# Shaping a minibinder for a bile-acid 7-alpha-dehydratase

The target is a bile-acid 7-alpha-dehydratase from Mycobacteriales, and the sequence used here may represent one domain of the protein.

Target sequence: MTPHAELVAFYELTQAKATYCRTLDTKDWNGLAALMVDDVEFGMSDGESEPDMTVGRNEVLALLKSLVAGAKTAHQVHTPEIDLAGDEAQVIWAVQDRAVFDNGTSVTGYGHYTERWVRRADEWLLASLRLSHLITDVKSTG

The binding site combines hydrophobic residues from a target helix (L63, L67) and several strands (M44, F101, V107, V138). Polar residues such as N103, H133 and T136 also belong to it, as does an acidic loop carrying D46, E48, E50 and D52.

The binder is a helical protein of 76 residues, with this starting sequence: SEKRRYIERLRRRVRKETNMPLTEAVILLGGASEVGDAEEVRRLARILRRAMKPKSSPEDLETLDRTAEALVRALQ

Computed backbone of the complex, before any changes:
């Protein structure tokens, strides 16, 4: 792949991931769904352990809805590591995420997204996402 | 009711988990505390603890326990 094509893919993938984070944080479920393949995979883990994976766009959206229900969230990602191979990309993002509930609990996580994206019809779509938290800070008041 | 169905769906999903991370467990407990009473939060906390336990550190399990107790106190 040429250096120019790699820079274009870098830009497109960063835009797609920014949209993922914004649609999730604003609970724009249609916008979030539009970024996913039909058989998308999602899992969460602490550290290097292998997560249980949820498969299917509808199933993954239902899980995400349950995780952010009743919370204000922010997911912020940083400069990716991208491995391109034709119409596929393996991407690692550093992430900080935070959920705040009315009941005084807040959770801040630090770690990495490890993802596979596929290009279909000139769009990058999320095929697989694993969120690994290396540091988890939990605050409760009450 | 809609709140009761939400908590029941949550419990059914969690019972199938065998490697739940601390972050997910705390988020689910926080969500449940927004719609349930103290007894429902206690019940979910016990289920979450079992879903975590095979692979969780003692420190992570203690963090879940402290979080659950704080949420229960806030609801009473």
């Amino acid at each position: 792949m040429t250096p120019h094509a790699e820079l274009v893919a870098f830009y497109e993938l960063t835009q797609a991931k920014a949209t993922y984070c914004r649609t999730l944080d604003t609970k724009d479920w249609n916008g979030l769904a539009a970024l996913m393949v039909d058989d998308v995979e999602f899992g969460m883990s602490d550290g290097e352990s292998e997560p249980d994976m949820t498969v299917g766009r509808n199933e993954v959206l239902a899980l995400l809805k349950s995780l952010v229900a009743g919370a204000k969230t922010a997911h912020q990602v940083h400069t990716p590591e991208i491995d391109l191979a034709g119409d596929e990309a393996q991407v690692i993002w550093a992430v900080q995420d935070r959920a705040v509930f009315d009941n005084g609990t807040s959770v801040t996580g630090y770690g990495h997204y490890t993802e596979r994206w596929v290009r279909r019809a000139d769009e990058w779509l999320l095929a697989s996402l694993r969120l690994s938290h290396l540091i988890t800070d939990v605050k409760s008041t009450g | 009711s809609e709140k009761r169905r939400y908590i029941e769906r949550l419990r059914r999903r969690v019972r199938k988990e065998t490697n739940m991370p601390l972050t997910e467990a705390v988020i689910l407990l926080g969500g449940a505390s927004e719609v349930g009473d103290a007894e429902e939060v206690r019940r979910l906390a016990r289920i979450l603890r079992r879903a975590m336990k095979p692979k969780s550190s003692p420190e992570d399990l203690e963090t879940l326990d402290r979080t659950a107790e704080a949420l229960v106190r806030a609801l009473q």

Each round makes one or more replacements in the template, meaning the best design so far. All structures and changes in binding are computed predictions, not laboratory measurements.

## The binder's second helix and the loop before it

Round 1 introduces E24W/L28I into the binder's second helix, where E24 rests against target M44 and L67, and L28 also meets L67. The variant's predicted affinity for the target decreases sharply. The model cannot place the binder with confidence, so there are no new contacts to interpret. Tryptophan may be too bulky, or the beta-branched isoleucine may fit poorly, but the pair does not separate these possibilities. Neither replacement is kept.

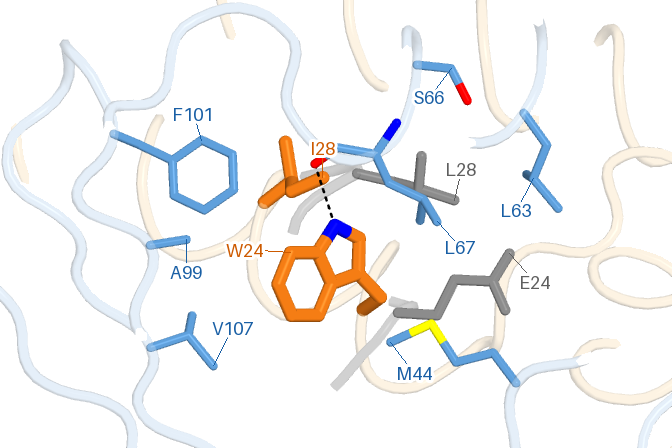
Binder E24W/L28I is shown with target M44, L63, L67 and F101, with old side chains in gray, new ones in orange and target residues in blue. The close-ups each come from a single predicted structure, whose polar contacts are dashed; the text counts only contacts that most of the models share.

Round 2 makes P21H in the preceding loop, where the proline lies against target M44 and S45. The model suggests that P21H has little effect on recognition of the target. Histidine keeps both contacts and reaches target D46, while binder N19 gains a hydrogen bond to target S49. However, binder L22 and T23 lose their hydrogen bonds to target D46 and H133, respectively. Gains and losses plausibly cancel, and the template retains proline.

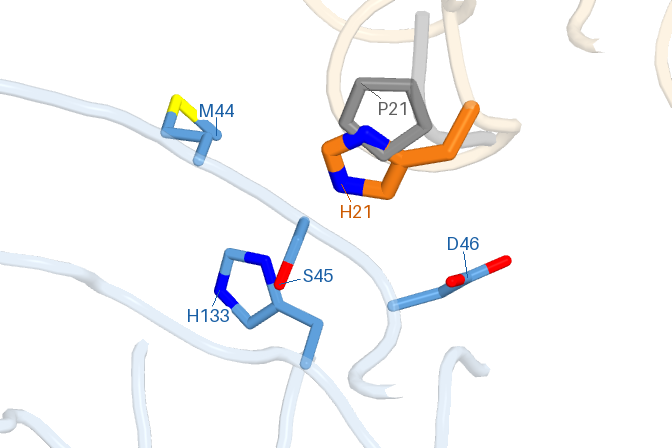
Binder P21H is shown with target M44, S45, D46 and H133.

Round 3 tests G31I in the second helix, at a glycine that only grazes target A69 and F101. Swapped into the template, G31I is predicted to impair binding. No reliable binding arrangement emerges. One possibility is that the helix passes too close to the target here to accommodate a branched side chain. Glycine stays.

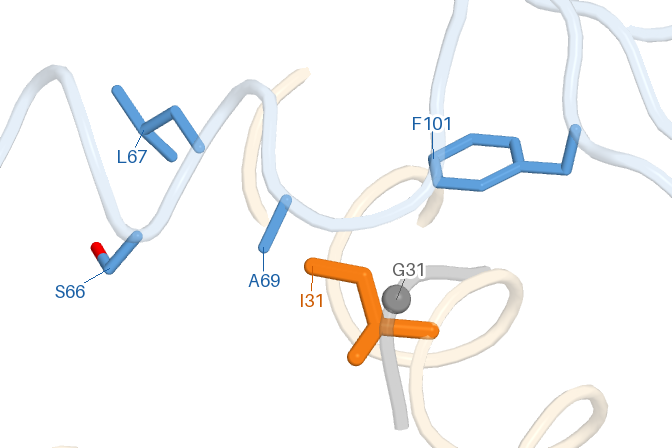
Binder G31I is shown with target S66, L67, A69 and F101.

Round 4 makes E17D in the binder loop, where the glutamate sits near another negative charge, target D52. The modelled interaction is essentially undisturbed. Aspartate now touches D52, and the backbone of binder T18 forms a hydrogen bond to it, but binder L22 and T23 each lose a hydrogen bond. Shortening the side chain leaves the like charges close together, which may explain why little changes. The template keeps E17.

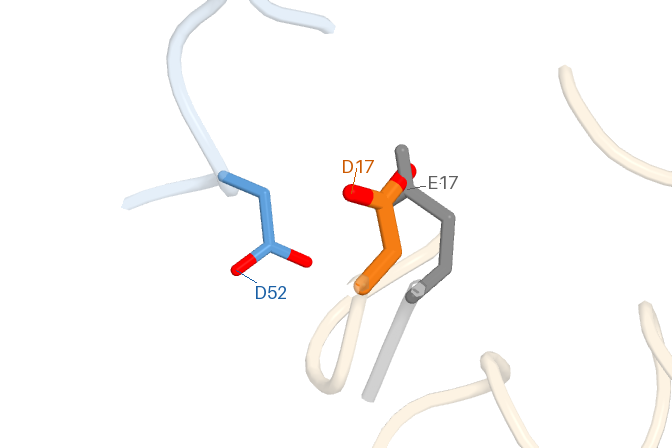
Binder E17D is shown with target D52.

Round 5 introduces G30R in the second helix, where the glycine makes only slight contact with target F101. The variant's computed affinity falls steeply, and the model finds no dependable position for the binder. A long, charged side chain is probably hard to accommodate beside this aromatic residue, since burying a charge means stripping away its water. The replacement is discarded.

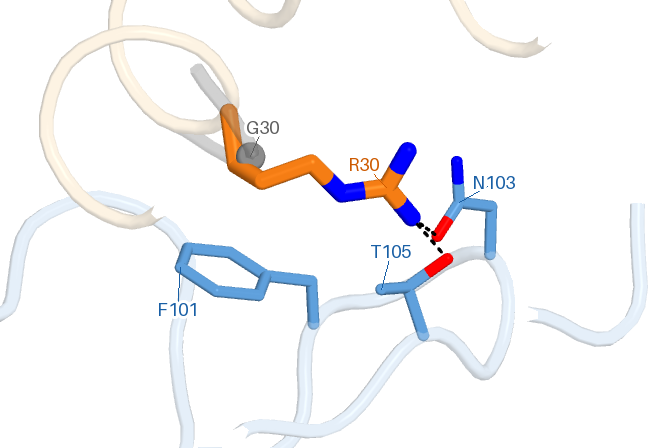
Binder G30R is shown with target F101, N103 and T105.

Round 6 makes I27L in the same helix, where isoleucine contacts target L67 and V107. The model suggests that I27L greatly enhances recognition of the target. Leucine holds both contacts and adds target F101. Elsewhere, binder T18, L28 and E34 gain contacts with target D52, S66 and G70, respectively, while binder Y6 and L22 lose hydrogen bonds. Leucine is the same size as isoleucine but branches farther from the backbone, so a better fit in shape is the likely cause. I27L enters the template.

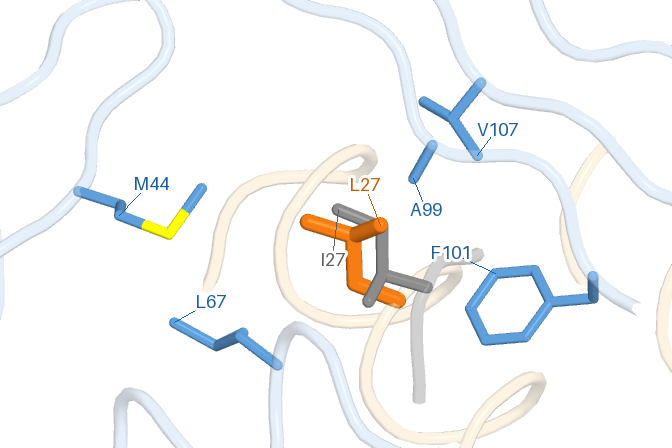
Binder I27L is shown with target M44, L67, A99, F101 and V107.

## Contacts along the first two helices and their connecting loop

Round 7 combines R13N/G30F. R13, in the binder's first helix, lies against target L63, while G30 brushes target F101. Placed in the template, the pair is expected to impair binding. Phenylalanine spreads across a target surface that includes F101, T105, V107 and V138, but asparagine makes no lasting contact. The loss at L63 may outweigh the gain, or the large ring may crowd the interface. Added contact does not guarantee a better design, and both replacements are dropped.

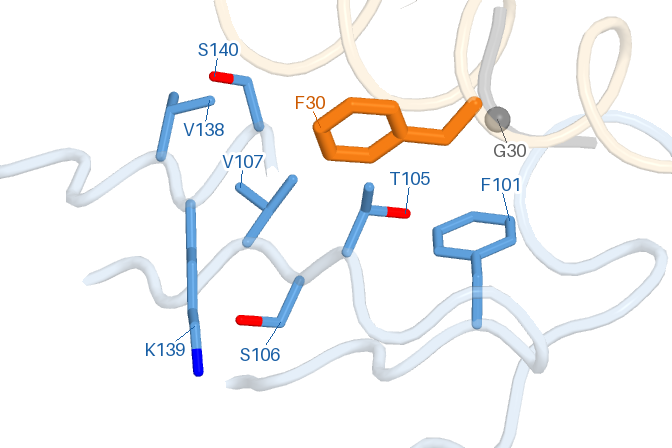
Binder G30F is shown with target F101, T105, S106, V107, V138 and S140.

Round 8 tests N19H/E24Y. Binder N19 forms a hydrogen bond to the backbone of target E50 and, through its own backbone, another to target D52. Binder E24 touches target M44. With N19H/E24Y, the predicted interaction is undermined. Histidine keeps the D52 bond but trades E50 for target D46. Tyrosine reaches target L63 and L67 as well as M44, while binder P21 loses its contact with M44. The ring may displace the loop, or histidine may anchor it less well. The template is unchanged.

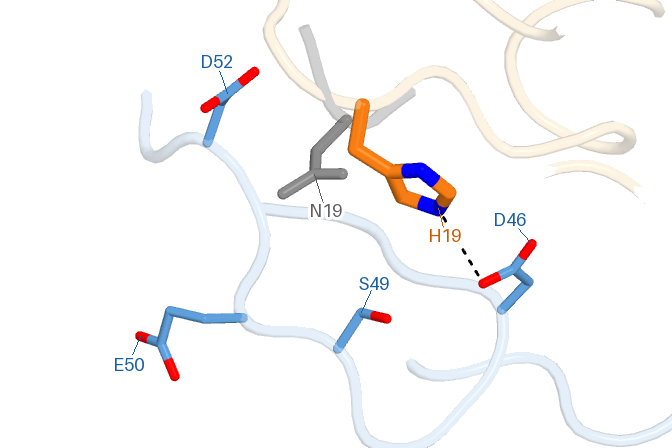
Binder N19H is shown with target D46, S49, E50 and D52.

Round 9 makes E34S in the second helix. The glutamate touches target G70 and D102 and forms a hydrogen bond to the D102 backbone, with the two acidic side chains close together. The variant's predicted affinity increases. Serine makes only faint contact with target A69 and G70, so the benefit probably comes from removing a charge repulsion that costs more than the hydrogen bond provides. E34S is carried forward.

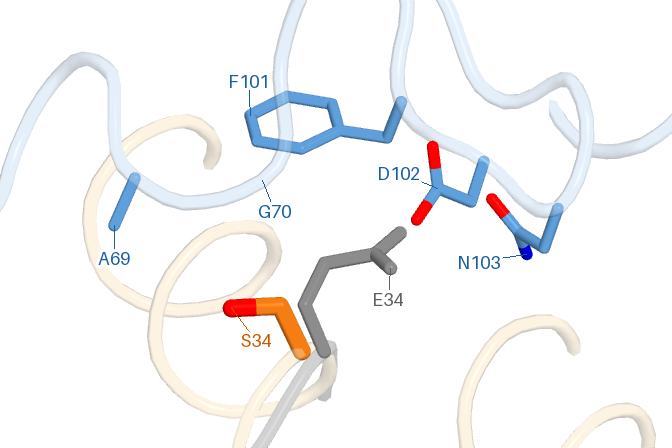
Binder E34S is shown with target A69, G70, F101, D102 and N103.

## The face of the target helix

Round 10 introduces R13F, at the binder arginine that leans on target L63. According to the model, R13F enhances recognition of the target. Phenylalanine touches the same leucine, so the difference appears to lie in the quality of the contact: a rigid, nonpolar ring is a more natural partner for leucine than a flexible, charged chain. R13F joins the template.

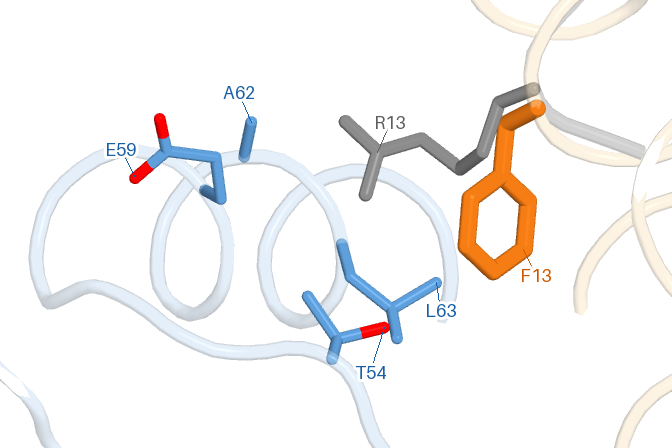
Binder R13F is shown with target T54, E59, A62 and L63.

Round 11 makes L28T in the binder's second helix, where leucine sits against target S66 and L67. Swapped into the template, L28T severely impairs modelled binding, and the binder's placement becomes uncertain. Threonine is shorter, more polar and beta-branched, so it probably cannot cover the same surface. Leucine is retained.

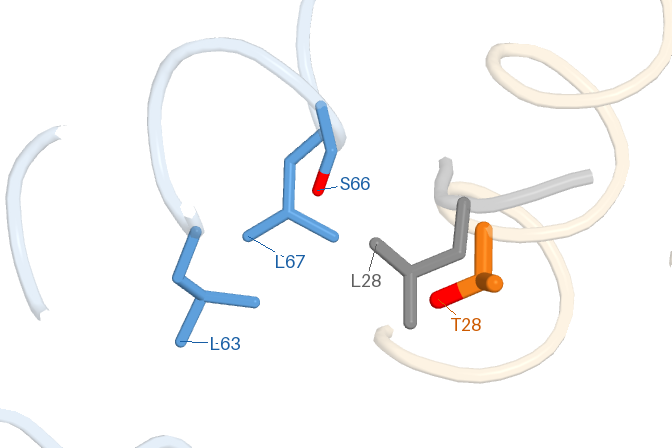
Binder L28T is shown with target L63, S66 and L67.

Round 12 tests L28S, at the same contact with target S66 and L67. Due to L28S, the computed interaction is strongly undermined, again with no trustworthy structure for the complex. Serine is unbranched, so beta-branching cannot be the whole explanation. Leucine's reach and nonpolar shape seem to matter, a reading that also fits round 1, although L28I is not isolated there. L28 stays.

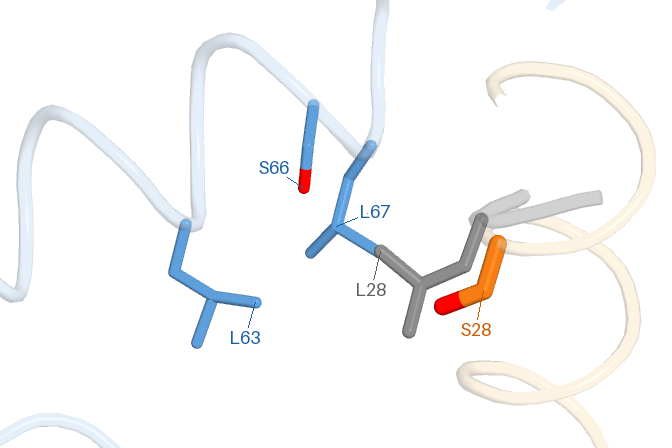
Binder L28S is shown with target L63, S66 and L67.

## The binder's fourth and first helices

Round 13 makes T67L in the binder's fourth helix, where threonine only skims target T105, V138 and S140. The variant's predicted affinity is maintained. Leucine settles against target T105, and binder T23 gains contact with target T136. These additions apparently contribute little, for reasons the contacts do not reveal. The template keeps threonine.

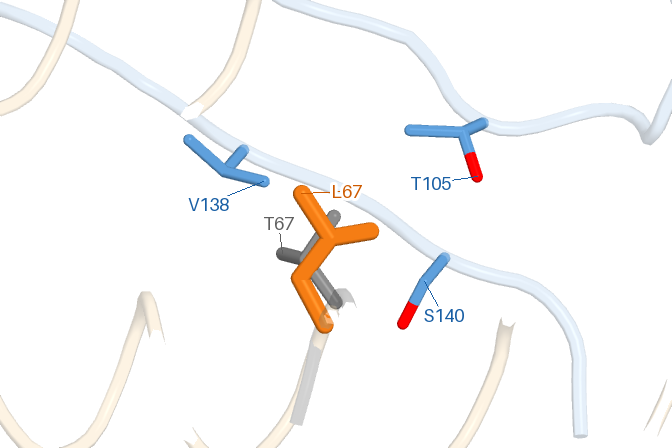
Binder T67L is shown with target T105, V138 and S140.

Round 14 combines F13T/R73V. Binder F13 touches target L63, while R73, in the fourth helix, contacts target G142 and forms a hydrogen bond to its backbone. The model suggests that the pair hinders recognition of the target. Neither new residue holds a stable contact, probably because both are too short. A loss at position 13 would agree with round 10, but R73V may also contribute. Neither is adopted.

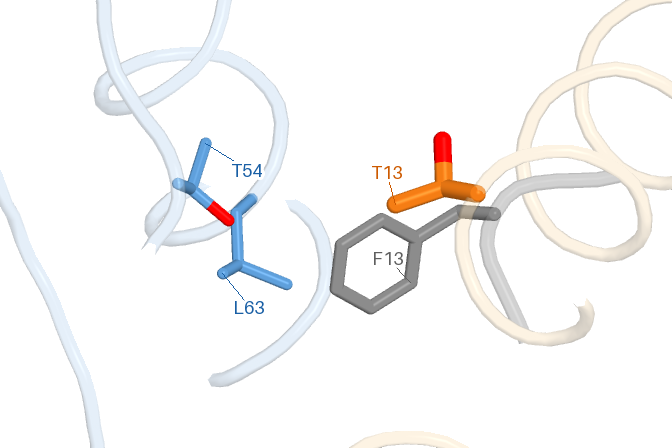
Binder F13T is shown with target T54 and L63.

Round 15 tests Y6F in the binder's first helix, where tyrosine rests on target S66. In the template, Y6F is predicted to leave binding about the same. Phenylalanine preserves the contact, which suggests that the ring is sufficient and the hydroxyl adds little in this setting. Tyrosine remains.

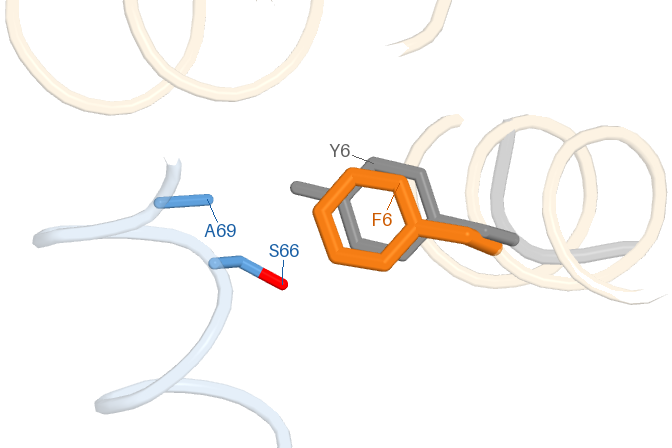
Binder Y6F is shown with target S66 and A69.

## The surface around target F101

Round 16 introduces L27Q/G30A in the binder's second helix. L27 contacts target L67, F101 and V107, while G30 lightly brushes target A69 and F101. With L27Q/G30A, the predicted interaction is reinforced. Glutamine keeps leucine's contacts and adds a hydrogen bond to the backbone of target L67. Alanine fits against target F101 and T105, and its backbone bonds to target N103. Binder T23 also shifts, leaving target M44 for V107 and moving its hydrogen bond from target T136 to H133.

Like leucine, glutamine has no beta-branch, and it may fill a similar space while its amide finds a polar partner. Alanine may fill a gap too small for arginine or phenylalanine. Neither replacement can be credited alone, and both enter the template.

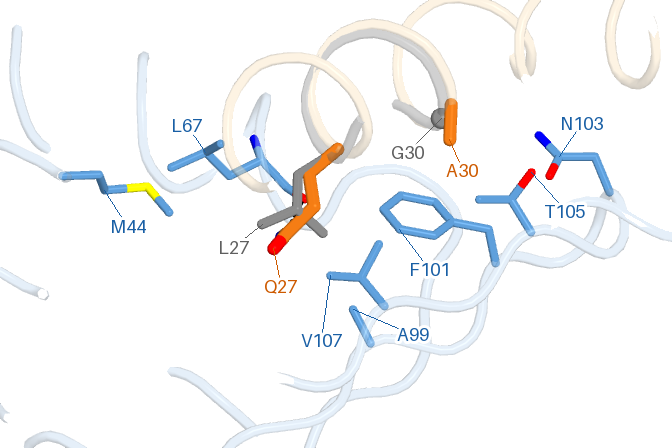
Binder L27Q/G30A is shown with target L67, F101, N103, T105 and V107.

## The whole interface

The best design carries R13F/I27Q/G30A/E34S relative to the start. Its interface is modelled with confidence, and it is predicted to bind far better than the starting design.

Final sequence: SEKRRYIERLRRFVRKETNMPLTEAVQLLAGASSVGDAEEVRRLARILRRAMKPKSSPEDLETLDRTAEALVRALQ

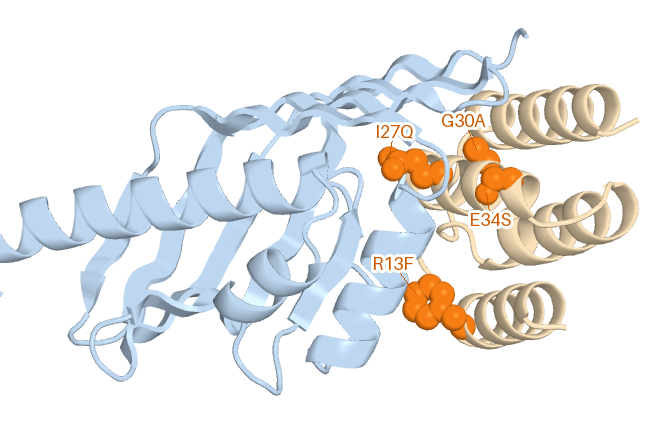
The final complex is shown with the target in pale blue, the binder in pale orange and the side chains that differ from the start as orange spheres.

The predictions favor an interface built on the binder's second helix, laid across target L67, F101 and V107. Binder position 28 does best with leucine. Position 27 prefers leucine to isoleucine, and glutamine there does better still when paired with alanine at 30. Around this core, the model favors phenylalanine at binder position 13 against target L63, and a small, neutral residue at binder position 34 in place of an acid near target D102.

Supporting contacts in the final model include binder N19 with the target's acidic loop, binder T23 with target H133, binder V26 with target V107 and V138, and salt bridges from binder K53 to target D46 and E48. Their individual contributions remain untested. The replacements tried at binder positions 6, 17, 21 and 67 make little predicted difference.

The predictions argue against short polar residues at binder position 28, arginine at 30 and isoleucine at 31. Aromatic rings at binder positions 24 and 30 and short polar residues at 13 also look unfavorable, though that evidence comes only from paired replacements. Overall, the modelled target favors closely fitted side chains on its hydrophobic surface, with small residues where the binder's helix appears to have little room.